Designing a minibinder against a YwqK family antitoxin

How can one small protein satisfy a surface where acids and lysines lie among aromatic and aliphatic side chains? Charges need partners or water, nonpolar patches favor burial, and exposed strand edges offer backbone hydrogen bonds. Such a site is presented by our target, a YwqK family toxin-antitoxin system antitoxin from unclassified Flavobacteriales.

Target sequence, possibly a single domain: MKFKLLILSIIIPFIIYSQNKSTQEKYKNGQVKFEQIFNNNKLTIEKEYYKNGQLKYQAYVNDGIIEEYYKNGQLSYRKIQNEQQVLEEAYNKKGELIIQLVNNEIKYSAHENAFNNMKGIRHKNDNNNHHHGHSHDHHHDHGHGHSH

Starting binder: MDKDEAKEKIKDAKKLFKKALKELKDFFDDDDDDDGYVDRTDTFNPGGPDTPLEYRSKSRREYRGRFKKIMFILIILLKRMLRKLFRLIRKIKD

Modelled complex:
């Protein structure tokens, strides 16, 4: 009996000690503005909100993930960091990728890609790329609205 | 290249730059929701030193630095594309 009581007295404090801590900061209207969740005194989750209650920012510290959002709820930015690489991506309000970085190097840019595709349409006398309209009119690969 | 194709490509280029500028503006449009109000609560040590403003300040500082990096990269890419477009426009006018 004495050993069972001693064991319980040791285990109970250990269980209580492992509880999570949290913080909250609020707007004047009572909506959560900022919050943090700690586990064993280490920050694990961090979130920030717009006044309308929509998520603005979050971090999952243990996963190396940071995410940010537009007011319409669409993802605007994501960073994923692990031992192999740092991936960063930015998106527009339609959810389309604008830019991708891997270890601070640009791996994709939607604006440059679209600009380069526009140049390919211009009929720049590319000998291998007589797109459609190859004959005497030298029109685009695609009948642009006029290639009709 | 004939005149109608050149006008069409210039029109397409204008749409592309308008879209890019809008996306840049939307991405960095920081609608400041700060109303100057502070109501902070903690579960273990309300207002105590164990709930460090340092964690919040450090995270926000990293956030601001990240926005500056992405902003500079997007602006540089847009400037580069604009220079290329002006060179193409000159070649068409010649």
């Amino acid at each position: 009996m004495k050993f069972k009581l001693l064991i319980l007295s040791i285990i109970i404090p250990f269980i209580i000690y492992s509880q999570n801590k949290s913080t909250q900061e609020k707007y004047k209207n009572g909506q959560v503005k900022f919050e943090q969740i700690f586990n064993n005194n280490k920050l694990t989750i961090e979130k920030e909100y717009y006044k309308n209650g929509q998520l603005k920012y979050q971090a999952y510290v243990n996963d190396g993930i940071i995410e940010e959002y537009y007011k319409n709820g669409q993802l605007s930015y994501r960073k994923i960091q692990n031992e192999q690489q740092v991936l960063e991506e930015a998106y527009n309000k339609k959810g389309e990728l604008i830019i991708q970085l891997v270890n601070n190097e640009i791996k994709y840019s939607a604006h440059e890609n679209a600009f380069n595709n526009m140049k390919g349409i211009r009929h720049k006398n590319d000998n291998n790329n007589h797109h459609h309209g190859h004959s005497h009119d030298h029109h685009h690969d695609h009948g642009h609205g006029h290639s009709h | 290249m004939d005149k109608d194709e050149a006008k069409e490509k210039i029109k397409d280029a204008k749409k592309l730059f308008k879209k890019a500028l809008k996306e840049l503006k939307d991405f960095f449009d920081d609608d400041d929701d700060d109303d100057g109000y502070v109501d902070r609560t903690d579960t273990f040590n309300p207002g105590g030193p164990d709930t460090p403003l340092e964690y919040r300040s450090k995270s926000r500082r990293e956030y601001r630095g990240r926005f500056k990096k992405i902003m500079f990269i997007l602006i540089i890419l847009l400037k580069r594309m604009l220079r290329k477009l002006f060179r193409l426009i000159r070649k068409i006018k010649d």

The 94-residue binder has two helices joined by loops and a short strand. Every structure and outcome here comes from computer prediction, and none from experiment. Each variant is built on and compared with the template, the best design so far. Residues belong to the binder unless assigned to the target.

1. Problem: What do F44Y/Y63W/L85F, in a loop and helix 2, do to the starting design? Solution: Predicted affinity is essentially unchanged, so the template stays. Y44 rests on target K21 as phenylalanine does. W63 hydrogen-bonds to target E68 but gives up target Y57, while F85 makes fuller contact with target F115.

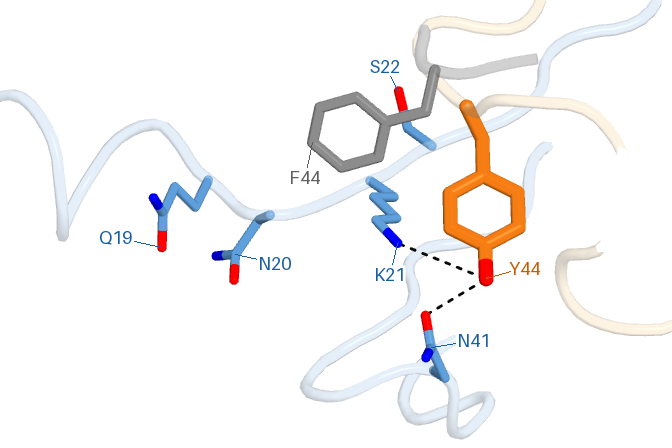
F44Y near target K21 and S22, with the old side chain gray, the new one orange and target residues blue. Dashes in these pictures mark polar contacts in a single prediction; the description keeps to bonds found in a majority of the models.

2. Problem: How does D30M in helix 1 fare? Solution: Predicted binding is stronger, and this variant becomes the template. D30 forms a salt bridge with target K56, whereas methionine lies against target E68, Y69, Y70 and S76 and makes a backbone hydrogen bond to that lysine. D31 takes over the salt bridge, leaving target K71. A flexible nonpolar chain probably suits this partly aromatic patch better than a carboxylate.

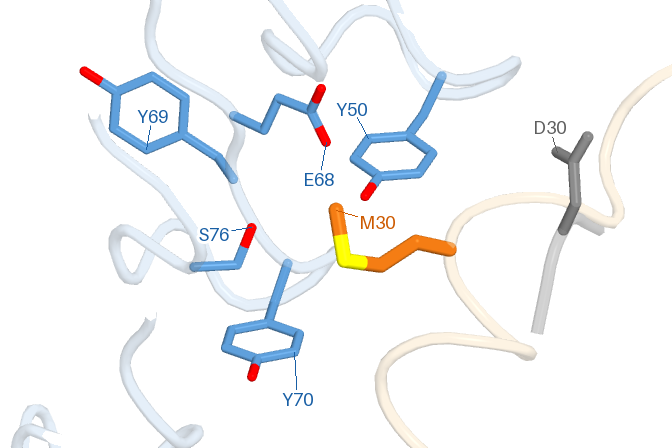
D30M near target Y69, Y70 and S76, with the old binder superimposed on the new pose.

3. Problem: Does E5D, early in helix 1, matter? Solution: It is predicted to be harmless but brings no gain, and is not kept. Neither acid touches the target consistently, which may explain why length matters little.

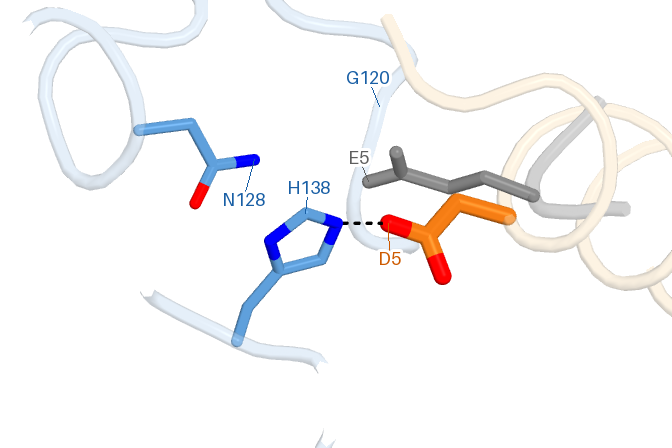
E5D with target G120, N128 and H138.

4. Problem: What follows from E62S in helix 2? Solution: Predicted affinity decreases sharply, and no reliable binding arrangement emerges. E62 has no stable target partner in this template, so the contacts do not explain the loss. The template keeps glutamate.

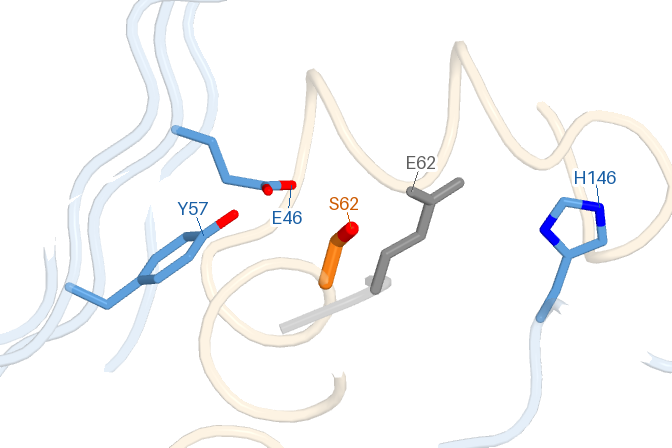
E62S near target E46 and Y57, with the variant superimposed on the template's pose.

5. Problem: What does the charge reversal R40D do in the strand? Solution: Predicted binding holds level, and the template stands. Arginine lies against target E25, while aspartate puts a like charge beside it. The backbone hydrogen bond from D39 to target K26 also disappears, yet neither change carries an evident net cost.

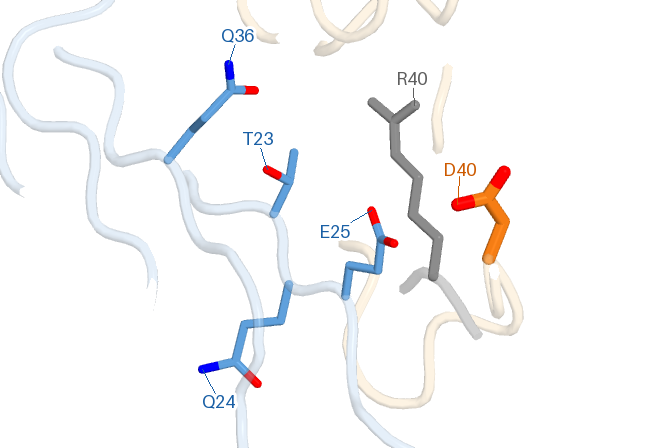
R40D near target Q24 and E25.

6. Problem: How do L16T/R66L/K69M, spread over both helices, perform? Solution: This is a much poorer predicted binder and is dropped. L16 covers target H111, A114, F115 and M118, but the smaller, polar threonine only grazes the alanine. M69 loses lysine's salt bridge to target E88 and hydrogen bond to target N104. Position 66 shifts from target I66 to K79. Lost packing and lost charge pairing are both plausible causes.

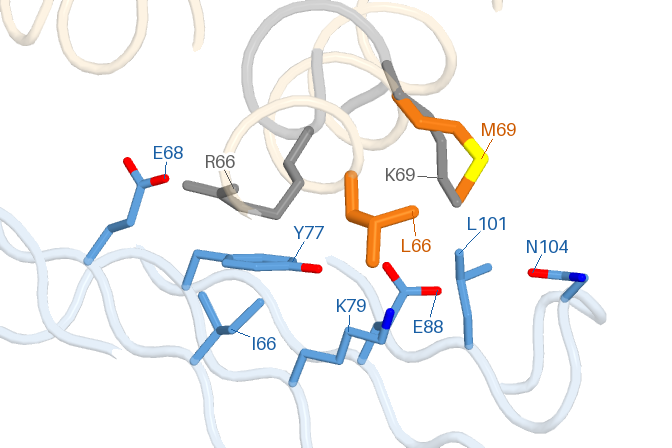
R66L and K69M near target I66, K79, E88 and N104.

7. Problem: What is the effect of the helical replacements E23R/F72D/L74F? Solution: Predicted binding is far weaker, with no dependable pose, and the template stays. E23 hydrogen-bonds to target N92 and H111, L74 sits against target I98 and I99, and F72 has no steady partner. Reversed charge, crowding or a disturbed binder fold could each contribute.

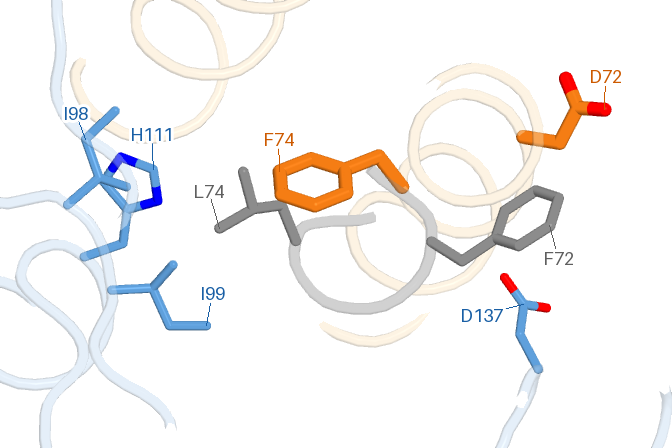
F72D and L74F with target I98, I99 and H111, the variant superimposed on the template's pose.

8. Problem: What happens with D33P/M81K/L88N, in a loop and helix 2? Solution: Predicted affinity decreases, so none is kept. Proline loses aspartate's contacts with target Y27, K51 and K71, and N88 leaves target I121. K81 gains a salt bridge to target E112 and stays on target F115, but loses methionine's contact with target H111. The new charge pair apparently cannot offset the combined losses.

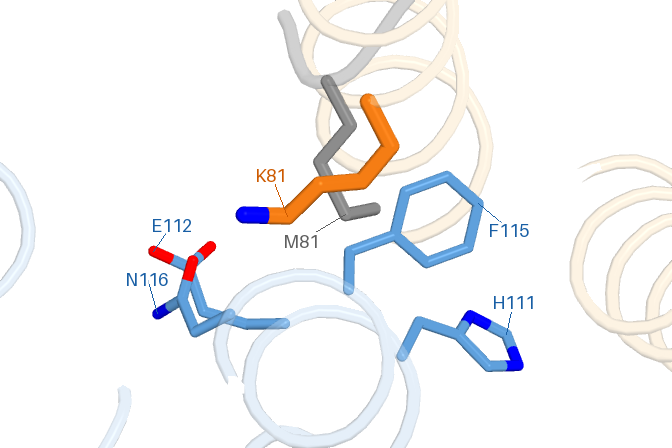
M81K near target H111, E112 and F115.

9. Problem: How does L16F in helix 1 compare? Solution: It is predicted to be neutral, and leucine stays. Phenylalanine covers the same target residues, H111, A114, F115 and M118, suggesting that either large hydrophobic side chain serves this patch.

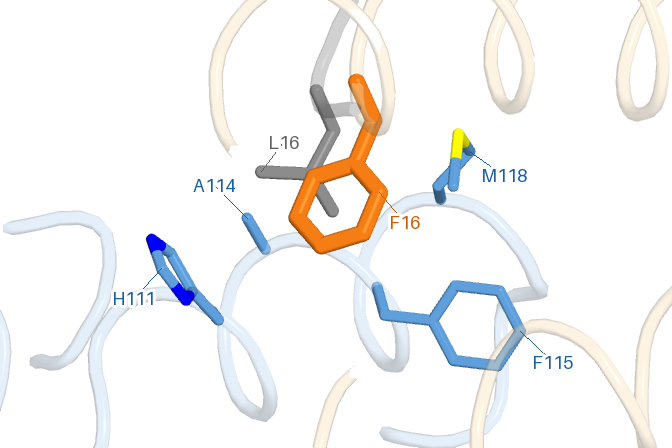
L16F with target H111, A114, F115 and M118.

10. Problem: What does F27P do in helix 1? Solution: It is predicted to be harmful and is discarded. F27 lies against target Y70 and I98; proline keeps the isoleucine and meets target A90 but loses the tyrosine. The binder shifts, and K19 loses its salt bridge to target E96. Proline lacks both an aromatic ring and the backbone NH that helices use, and either lack may matter.

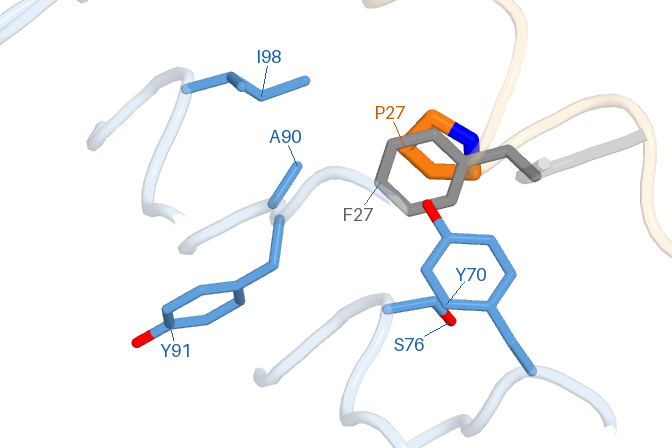
F27P near target Y70, A90 and I98.

11. Problem: Where do D33E/R66N/I70V, in a loop and helix 2, leave the design? Solution: Predicted affinity barely moves, and the template remains. E33 only brushes target K51, losing aspartate's wider contacts, and position 66 trades target I66 for K79. The smaller V70 retains target Y77 but not I99 or L101. A new salt bridge from R64 to target E48 may compensate.

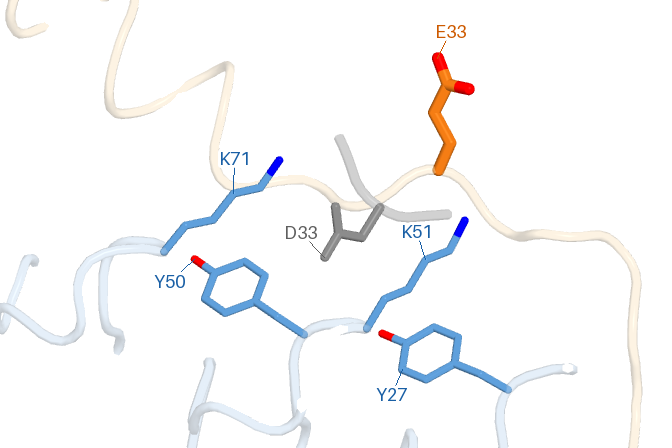
D33E near target Y27, K51 and K71.

12. Problem: What comes of E8Y/D26W/D32Q, in helix 1 and the following loop? Solution: Predicted binding weakens greatly, leaving no trustworthy pose, so the variant is dropped. In the template, D26 touches target Y70 and pairs with target K93, D32 pairs with target K71, and E8 has no steady partner. Removing acids beside these lysines may hurt, as may tryptophan's bulk.

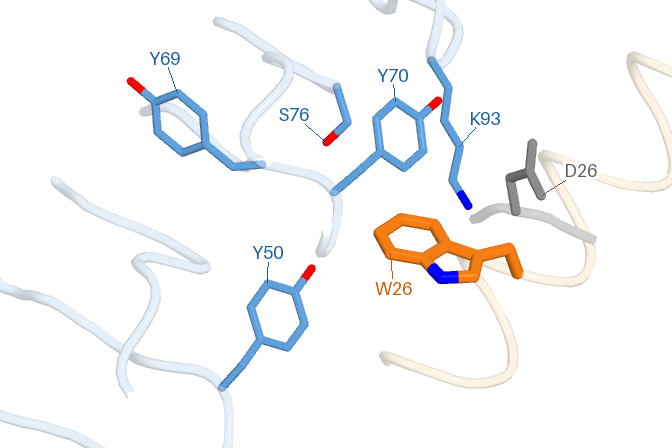
D26W near target Y70 and K93, with the variant superimposed on the template's pose.

13. Problem: How do the helical replacements A6L/E23D/M81L fare? Solution: Predicted affinity increases, and all three enter the template. The shorter D23 still touches target N92 and hydrogen-bonds to target H111, without glutamate's closeness to the like-charged target E96. L81 narrows methionine's contacts to target F115, and position 6 remains without a partner. The pose shifts, bringing I73 onto target I99. Relief of repulsion is plausible, but no replacement can be credited individually.

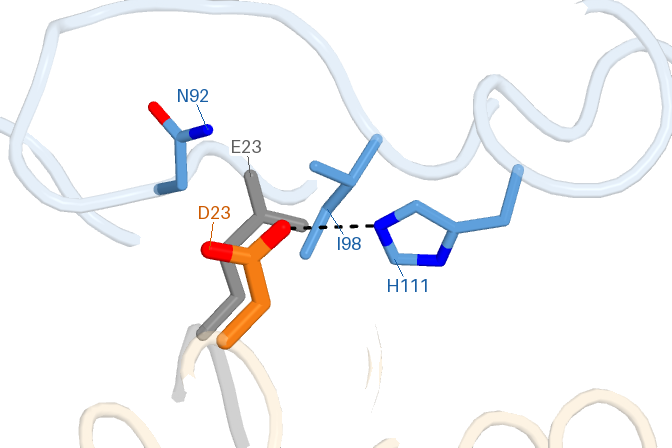
E23D near target N92, I98 and H111.

14. Problem: What do D35E/R66S/F67K do in the loop and helix 2? Solution: The set is predicted to be harmless, without improving on the template. As the pose shifts, E35 loses aspartate's contacts with target K28 and K51. S66 hydrogen-bonds to target K79, giving up arginine's salt bridge to target E68. K67 supplies that bridge where phenylalanine has no steady contact, perhaps balancing the exchange.

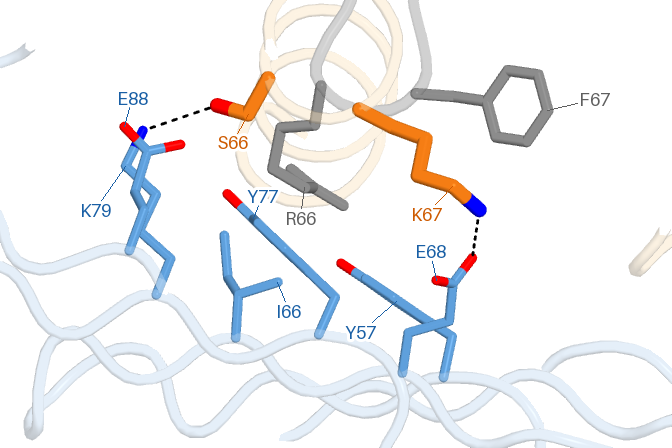
R66S and F67K near target E68, Y77 and K79.

15. Problem: How does the design respond to D26P/M30W/D33K, in helix 1 and the loop? Solution: Predicted affinity falls steeply, and the template stays. The binder shifts, position 26 moves from target K93 to Y70, and W30 loses methionine's hold on target Y70 and S76. Position 33 has no steady partner before or after. Tryptophan may be too bulky, though the proline or lost negative charge could also be responsible.

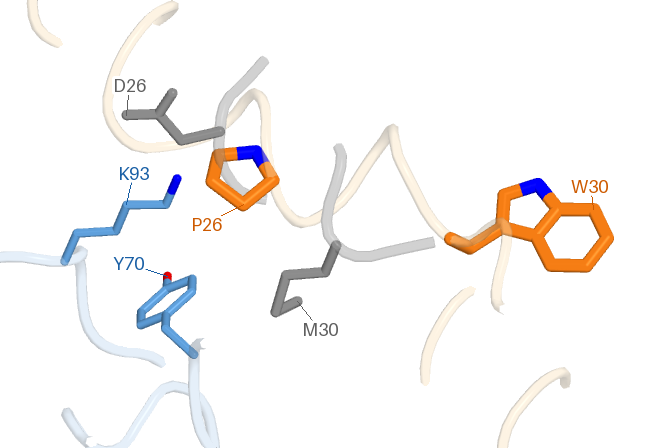
M30W and D26P with target Y70 and K93, the old binder superimposed on the new pose.

16. Problem: What results from Y63T/I73W/R83H in helix 2? Solution: This is a poorer predicted binder and is set aside. Threonine hardly reaches target E68, on which tyrosine rests. W73 retains target L101 and I106 but loses I99, while position 83 remains without a partner. Less complete packing is a likely cause, though it cannot be pinned on one position.

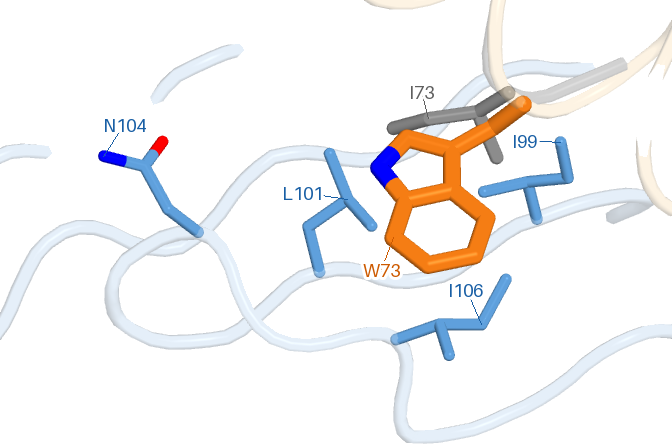
I73W near target I99, L101 and I106.

17. Problem: What is the outcome of M30L/N45H/S59H, in both helices and a loop? Solution: Predicted binding is about equal, so the template is retained. L30 keeps target Y70 but not S76, consistent with aliphatic chains suiting this spot. H59 trades serine's hydrogen bond to target E46 for one to target E48 and touches target F34 and Y57. Neither residue at 45 has a steady contact.

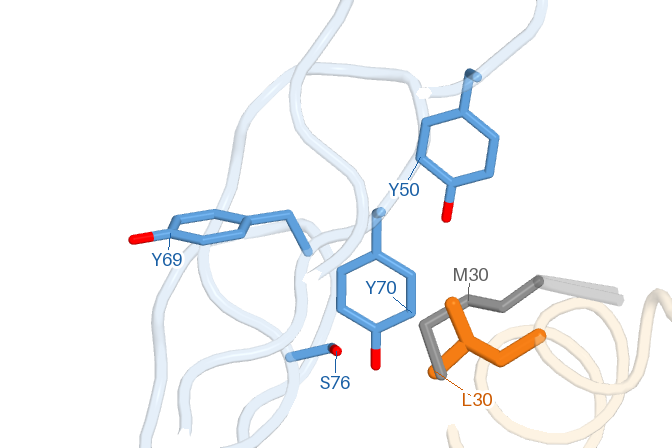
M30L near target Y70 and S76.

18. Problem: What do D33E/F44L/Y55R do in the loops and helix 2? Solution: Predicted affinity is much the same, and they are not adopted. E33, replacing an unpartnered aspartate, skims target K51. L44 still rests on target K21, and R55 keeps target F38 but loses L43. Aromatic rings seem dispensable at 44 and 55.

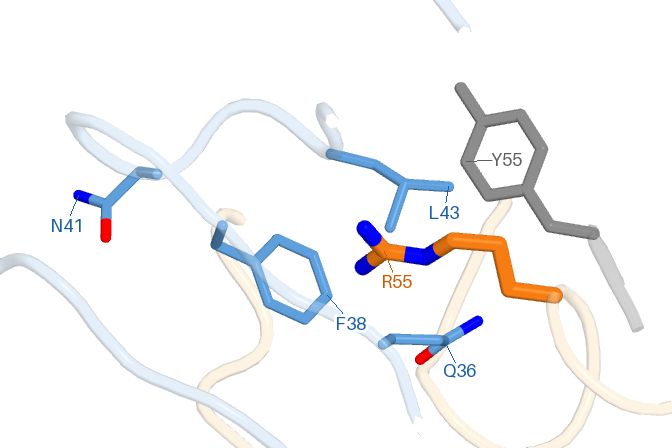
Y55R near target F38 and L43.

The best design is variant 13, which carries A6L/E23D/D30M/M81L. It is a far better predicted binder than the start, with a confidently modelled interface.

Final binder: MDKDELKEKIKDAKKLFKKALKDLKDFFDMDDDDDGYVDRTDTFNPGGPDTPLEYRSKSRREYRGRFKKIMFILIILLKRLLRKLFRLIRKIKD

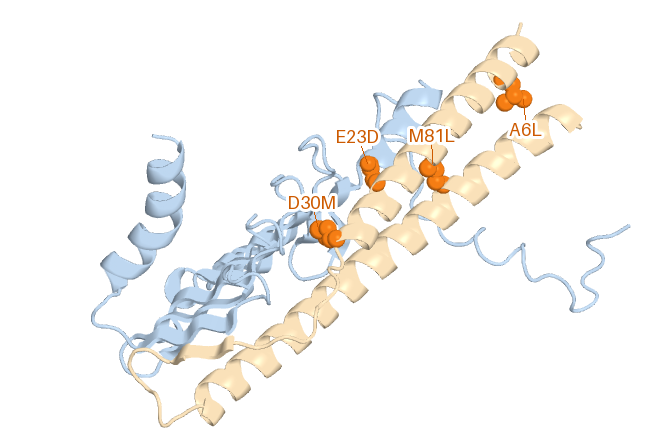
The final complex, with the target pale blue, the binder pale orange and side chains that differ from the start as orange spheres.

What does this target want? The predictions favor nonpolar cover for its hydrophobic patches: methionine or leucine at 30 and phenylalanine at 27 against target Y70, leucine or phenylalanine at 16 and leucine at 81 against target F115, and aliphatic chains at 73 and 74 around target I99. The favored design also pairs its backbone at 39, 41 and 43 with target K26, Q24 and S22. Its polar contacts include D23 with target H111, D26 beside target K93, K69 with target E88, and a basic residue at 66 or 67 with target E68.

The predictions argue against proline at 27, serine at 62 and a return to aspartate at 30. More tentatively, because these replacements come in groups, they disfavor tryptophan at 26, 30 or 73, threonine at 16 or 63, and positive charge at 23 or 81.